The starting design is a nanobody that lays its CDR3 along a strand of the target, a Roadblock/LAMTOR2 domain-containing protein from Thermocladium.

Target sequence: MQGSFSGSIKNYIDELMNNVSDIELVGLATSNGFPIAIQGRGSMDNINSKMVSAFIASIISDVNKNLKAANMGGDVESLTILTSNSQILLRRKGDLIIIIKAAVDADTNLLLYLINQDPF

Starting nanobody: QVQLVESGGGLVQAGGSLRLSCAASGRTSGIIKMGWFRQAPGKERESVAAIDVDDGDTHYADSVKGRFTISRDNSKNTVYLQMNSLKPEDTAVYYCAAVAESPRRSGNVSVYWGQGTQVTVSS

Predicted starting complex, target first:
């Protein structure tokens, strides 16, 4: 049980990192910032996992809070952020948040497809 | 690398208490955070409580705040979950989790899970 759940997460992250060169970071954390697995390279080499998991928890919480305050619906299921030099995708599945950070010119449709192919 | 063994689960009446224990063994020096998750039938696994190894800071799910307390015994690499004022909706398999830094790369982390212990709260 433990090995198959942790193994599935590791395999998912490894496949993304190995097969999509534009991906710089893949991570999984709970909505309140408990890191499950975080792997970075390139610009995200030597990442601070506490900072990444805190970012995930903070941005999801803040967006949910502001949507509620504006009377604009329920909880965030997915969030795509395009900055001047990167794409950051977040997807919620239950209590878990998946994050992908990739180069700005990465194939967004491919990233959206892949973030939804979690095996857990 | 890290093995986690939970104990203390069982059947309890609503309003009762249970104390879960989780003993970590193996390469425990890399553990930076420990916590408890739970999974009820037909639901996804959710975080319950967590404790940071370095400063002892704790975090709780809203649904358990004021009722559950996580604590850690550093000398035995053991975490505990004291569960008070239990409700039927607390019924689940409870899993211990430990987050460890990768031995190869600073900053990369992964989680290790225990086998789980059943908690059943009867009304």

Numbering runs sequentially along each chain and follows no antibody scheme. Every structure and every change in binding here comes from computation, not measurement.

The binder's V109 and V111 form backbone hydrogen bonds with target I38 and I36, like one strand pairing with another. Nearby, the target's loop residue F34 is surrounded by binder K33, F37, A50, A97 and V99. Binder D54 and R105 form salt bridges with target K50 and D45, respectively. The framework takes part too: its S47 hydrogen-bonds to target N32 and D95, and its W113 rests against target Q2, F5 and I36. This design is the first incumbent, the running best from which each variant is made and against which it is judged.

The first variant carries S106F in CDR3, and its predicted affinity is lower. The serine only grazes N46 in a target loop, so there is little direct contact to lose. A large aromatic ring may be awkward at this polar edge, but the variant cannot be placed on the target reliably, so that remains a guess. The starting design stays.

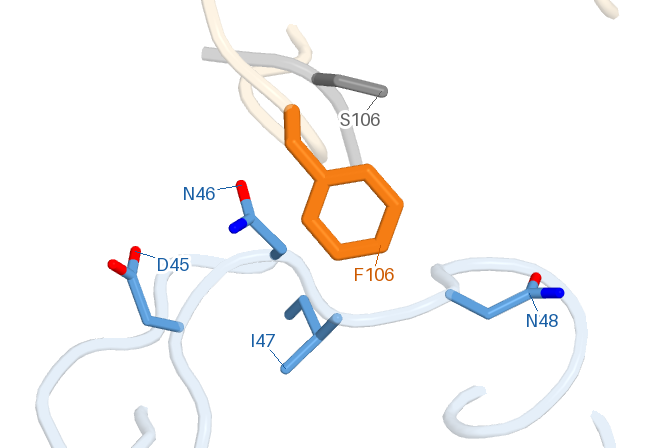
S106F laid onto the earlier pose near target D45, N46, I47 and N48, with the old side chain gray, the new one orange and target residues blue. In every panel, a dashed line is a polar contact in that particular model; the discussion ignores those that don't recur across predictions.

A97D, at the base of CDR3, is predicted to destabilize the complex. The alanine's methyl group lies against target F34. No dependable pose emerges for the aspartate, though burying a carboxylate beside a hydrophobic ring would plausibly cost it its water with little in return. A97 is retained.

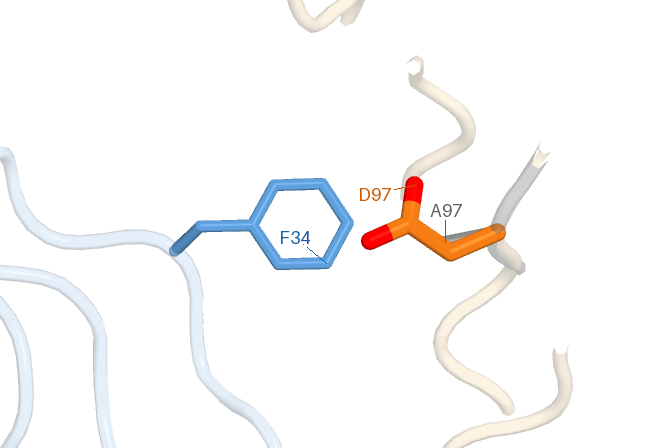
A97D superimposed on the earlier pose, beside target F34.

Pairing S106D with S110G in CDR3 gives a nanobody that is less likely to bind, by the model. Both serines make only glancing contact, S106 with target N46 and S110 with target I36 and A37. Glycine could loosen the binder's paired strand, but the variant's placement is uncertain and neither mutation can be blamed alone. Both are dropped.

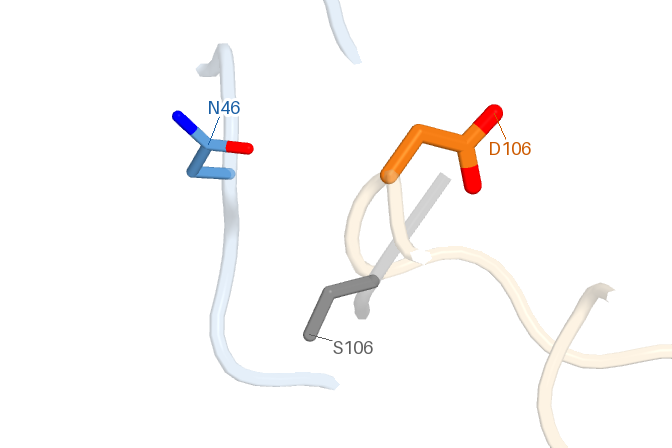
S106D laid onto the earlier pose, next to target N46.

With V99T in CDR3, predicted affinity is much higher. The valine touches target F34 and P35. Threonine, nearly the same shape, still meets P35 and adds a hydrogen bond to its backbone. Satisfying a polar backbone group at the edge of a hydrophobic patch is the likely benefit, and it appears to outweigh the loss of packing on F34 and of binder W113's contact with target I36. This variant becomes the incumbent.

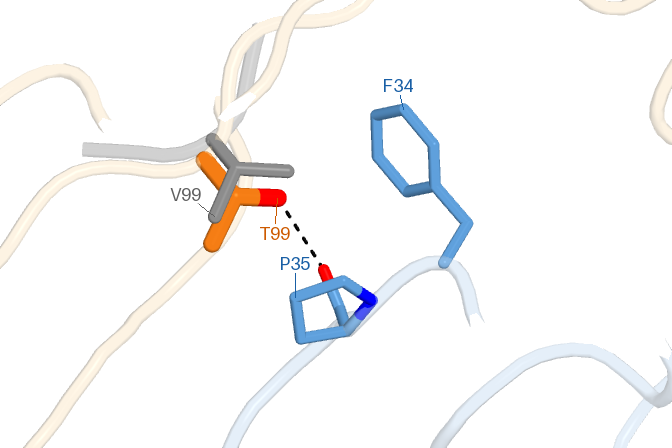
V99T with target F34 and P35.

V109L, in the paired stretch of CDR3, lowers predicted affinity. In the incumbent, the valine fits against target A37, I38 and S49. Leucine preserves the backbone bond to I38 and the packing on I38 and S49, but trades A37 for P35. The contacts alone do not make that an obvious loss, and perhaps the shorter side chain simply fits better. Valine stays.

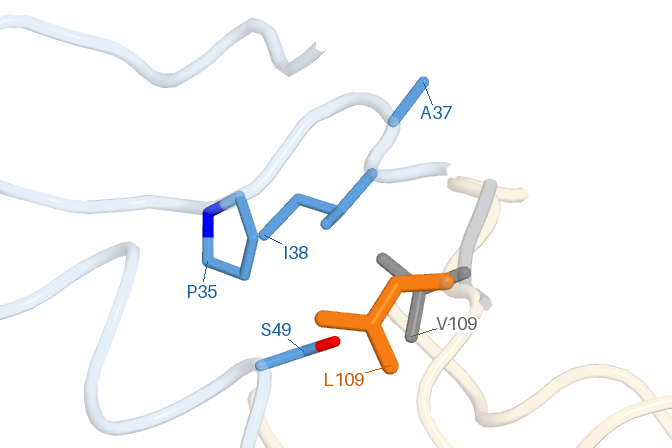
V109L among target P35, A37, I38 and S49.

The next variant combines S106N and N108L in CDR3 and is predicted to destabilize the complex greatly. The new N106 gains a hydrogen bond to target N46. At position 108, however, the asparagine's packing on target Q39 and hydrogen bond to the G40 backbone give way to a leucine that hardly reaches I38 and Q39. Binder R105 also loses its salt bridge with target D45. The losses seem to outweigh the gain, although this variant cannot separate the mutations. Neither is kept.

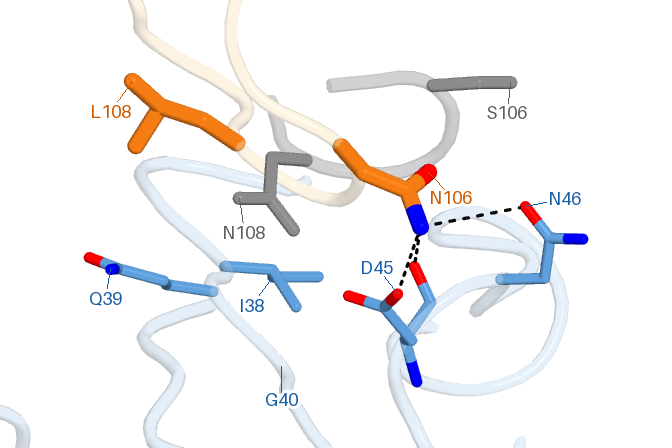
S106N and N108L with target I38, Q39, G40, D45 and N46.

I32L in CDR1 together with T99L in CDR3 makes binding far less likely, by the model. The isoleucine only brushes target P35, whereas the threonine packs against it and bonds to its backbone. A leucine side chain cannot make that bond, which makes T99L the natural suspect. With both changed at once and no trustworthy pose, the suspicion is unconfirmed. The incumbent holds.

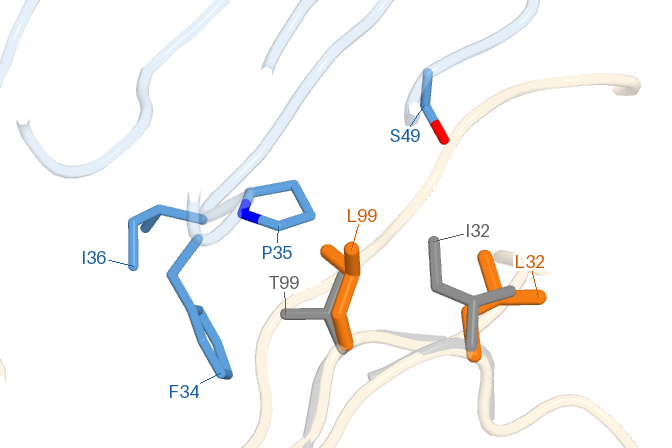
I32L and T99L overlaid on the earlier pose, with target F34, P35, I36 and S49.

D55E in CDR2 leaves predicted affinity about the same. The longer glutamate keeps the aspartate's salt bridge with target K50, while binder D54 loses its own bridge to that lysine and binder W113 loses contact with target F5. The neighboring acids may be partly interchangeable as partners for a flexible lysine. D55 remains.

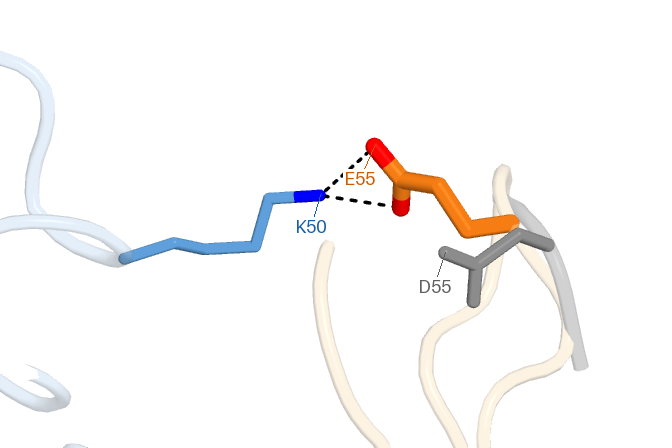
D55E beside target K50.

A97M in CDR3 brings a large drop in predicted affinity. Methionine is hydrophobic and often favorable next to an aromatic ring such as target F34, but it needs much more room than the alanine that packs there. The model finds no convincing arrangement for this complex. Since aspartate also fares worse, the simplest inference is that the space takes only a small side chain, and alanine stays.

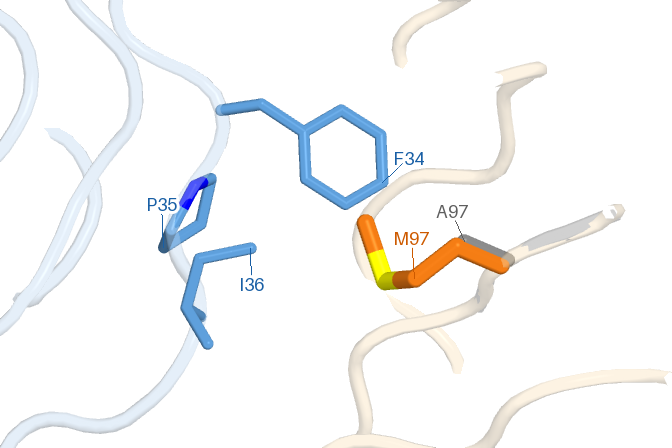
A97M laid onto the earlier pose, near target F34, P35 and I36.

Combining I32P in CDR1 with S110R in CDR3 is predicted to destabilize the complex severely. The original residues touch the target only lightly, I32 at P35 and S110 at I36 and A37, and the variant's contacts cannot be assigned with confidence. Proline might distort CDR1, or arginine might crowd the paired strands. The cause is unresolved and the pair is discarded.

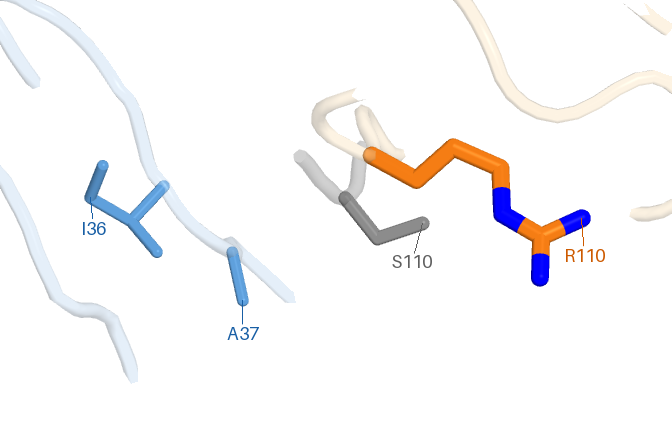
S110R with target I36 and A37.

With V111A in CDR3, the nanobody is more likely to bind, by the model. Alanine keeps both the backbone hydrogen bond and the packing that valine has with target I36, so the extra methyl groups appear dispensable. Elsewhere, binder I32 now packs against target K50. A smaller side chain may let the nanobody settle more comfortably. V111A joins V99T in the incumbent.

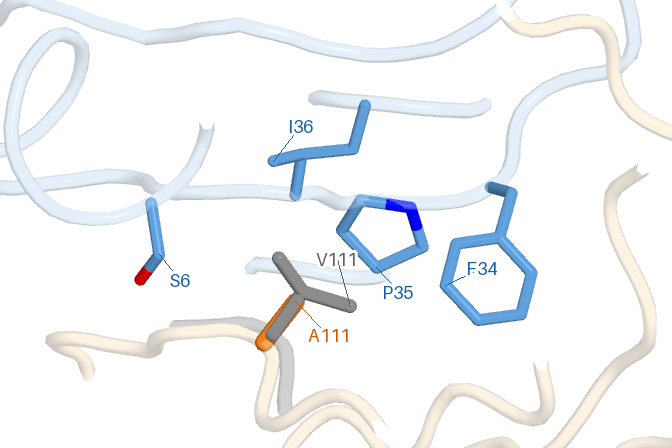
V111A with target S6, F34, P35 and I36.

N108L now comes on its own, and predicted affinity is far lower. Leucine still lies against target Q39 but has no amide to hydrogen-bond with the G40 backbone. The backbone bond from binder G107 to target S49 also disappears, as does binder I32's contact with target K50, although binder W113 regains target I36. The asparagine probably holds this part of CDR3 in place, and its loss could account for the earlier result with S106N. N108 is kept.

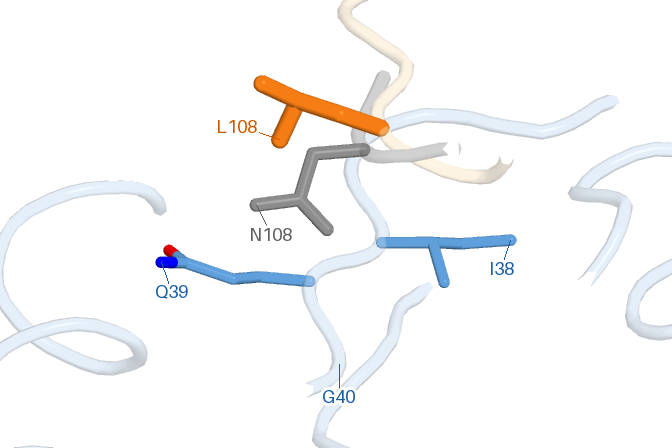
N108L alongside target I38, Q39 and G40.

R105G with V109I, both in CDR3, is predicted to destabilize the complex. In this incumbent the arginine only skims target G40, and the glycine only skims N46. Isoleucine retains the valine's contacts and adds target P35, while binder S106 gains a backbone bond with target N46. Farther away, binder S47 loses its packing on target T30 and binder D52 loses a salt bridge with target K50. Local gains may come at the price of a shifted interface, though neither mutation is isolated. The incumbent is unchanged.

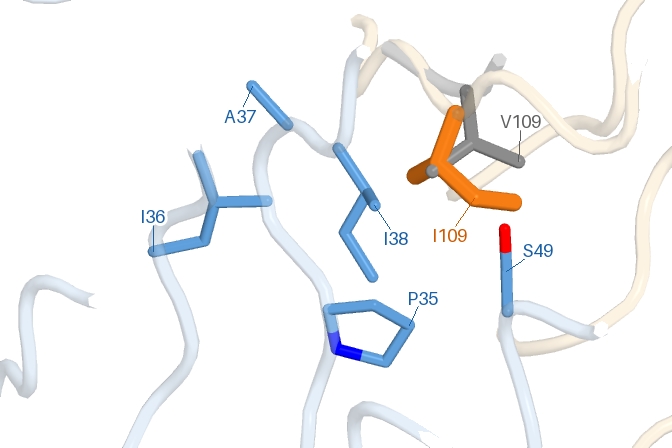
V109I among target P35, I36, A37, I38 and S49.

For S110Y in CDR3, the model makes binding much less likely. The serine has only marginal contact with target I36 and A37, but it sits between the binder residues that bond to that strand's backbone. A bulky ring could disturb this pairing, an idea that cannot be checked without a reliable pose. Serine stays, and the result suggests that sparse contact need not mean spare room.

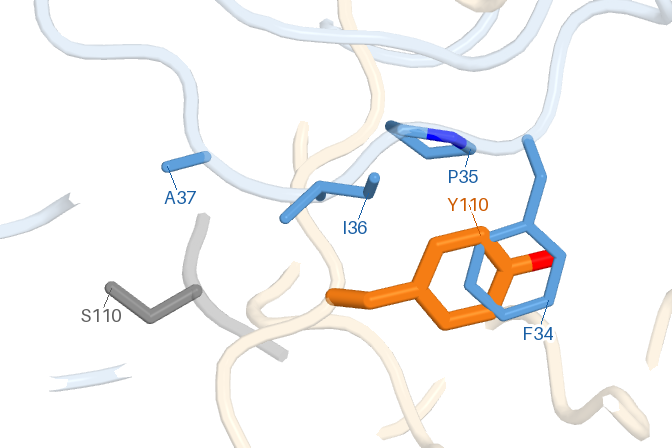
S110Y superimposed on the earlier pose, with target F34, P35, I36 and A37.

K33M in CDR1 and A50S in CDR2 arrive together and are predicted to stabilize the complex. In the incumbent, the lysine packs only on target F34, while methionine reaches both F34 and P35. Serine keeps the alanine's contact with F34. In addition, binder T99 now touches F34, and the backbone of binder Y60 hydrogen-bonds to target N32. An uncharged, flexible chain plausibly suits this hydrophobic patch better than lysine, but the credit belongs to the pair. Both are carried forward.

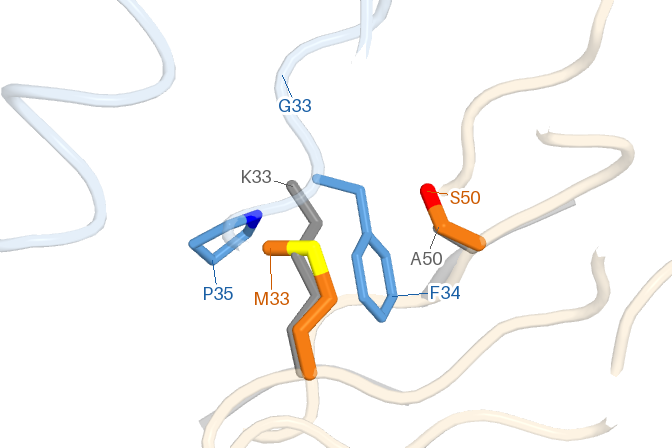
K33M and A50S around target G33, F34 and P35.

S106G in CDR3 is about as likely to bind as the incumbent, by the model. Serine is at the limit of contact with target N46 and I47, and glycine is similarly distant from N46. The hydroxyl seems to contribute little, which suggests that the earlier S106F result reflects the added ring more than the missing serine. The mutation is not adopted.

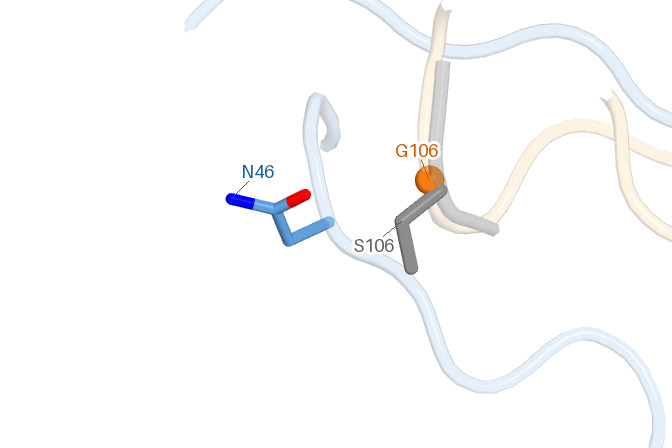
S106G next to target N46.

S110T in CDR3 is predicted neither to stabilize nor to destabilize the complex appreciably. Like serine, threonine just grazes target I36 and A37. Binder Y95 picks up a contact with target Q2, while binder T99 loses its contact with target F34. The position seems to accept a modest increase in size, unlike the jump to tyrosine. The incumbent keeps S110.

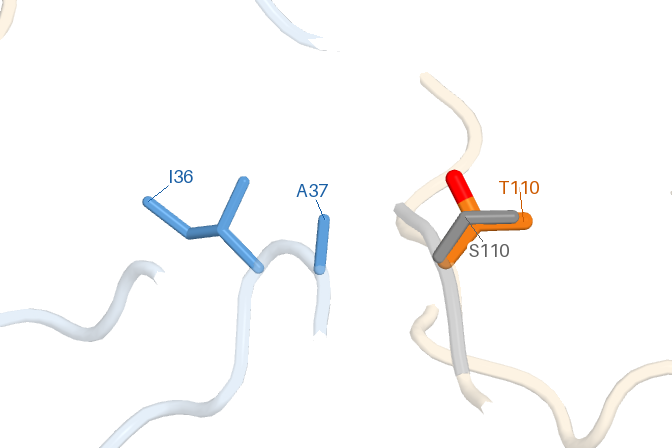
S110T beside target I36 and A37.

With T99D in CDR3, predicted affinity falls sharply. Aspartate still packs against target F34 and P35, but the hydrogen bond to the P35 backbone is gone. That backbone offers a carbonyl, to which a hydroxyl can donate and a carboxylate cannot, and a charge is probably unwelcome in this patch as well. Binder Y60 also loses its bond to target N32, and binder V109 shifts its packing from target I38 to P35. T99 is retained.

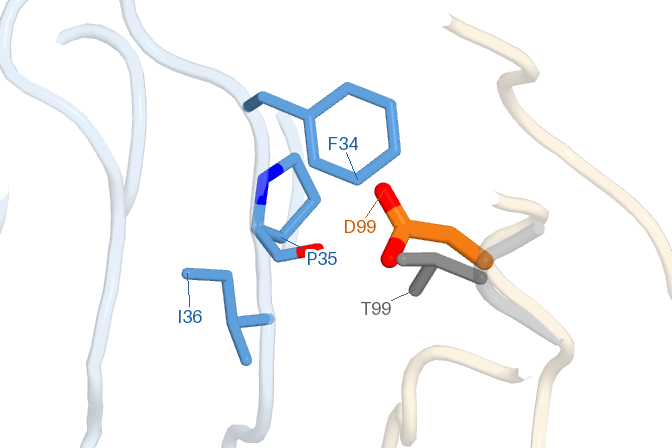
T99D with target F34, P35 and I36.

The best design overall carries K33M, A50S, V99T and V111A. Its predicted affinity is much higher than that of the starting nanobody, and its interface is modelled with confidence.

Final sequence: QVQLVESGGGLVQAGGSLRLSCAASGRTSGIIMMGWFRQAPGKERESVASIDVDDGDTHYADSVKGRFTISRDNSKNTVYLQMNSLKPEDTAVYYCAATAESPRRSGNVSAYWGQGTQVTVSS

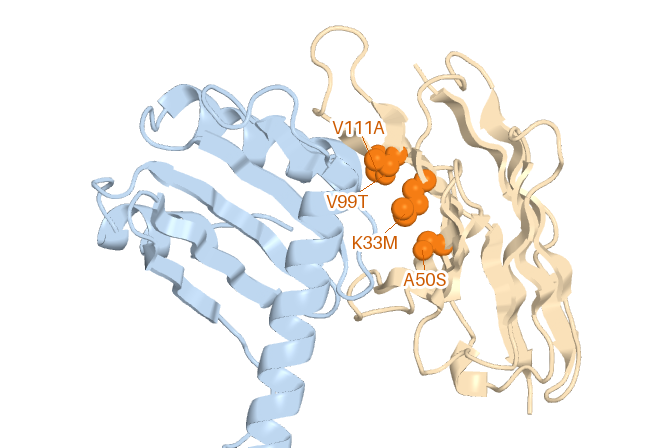
The whole final complex, with the target pale blue, the binder pale orange and the side chains that differ from the start as orange spheres.

The predictions favor a binder that encloses target F34 and P35 with closely fitting, uncharged side chains. On this nanobody that means the framework's F37, a small alanine at 97, and methionine at 33 paired with serine at 50. They also favor neutral hydrogen-bond donors where the target exposes its backbone: threonine at 99 for target P35, and asparagine at 108 for target G40.

Along the target strand from I36 to I38, the favored binder pairs backbone to backbone and keeps its side chains compact, with valine at 109, serine or threonine at 110 and alanine at 111. Around this core, the best model retains acidic CDR2 residues facing target K50 and framework hydrogen bonds to target N32 and D95, while binder position 106 does about equally well with serine or glycine. The predictions argue against a negative charge at binder positions 97 and 99, a longer side chain at 97 or 109, an aromatic ring at 106 or 110, and a hydrophobic replacement for the amide at 108.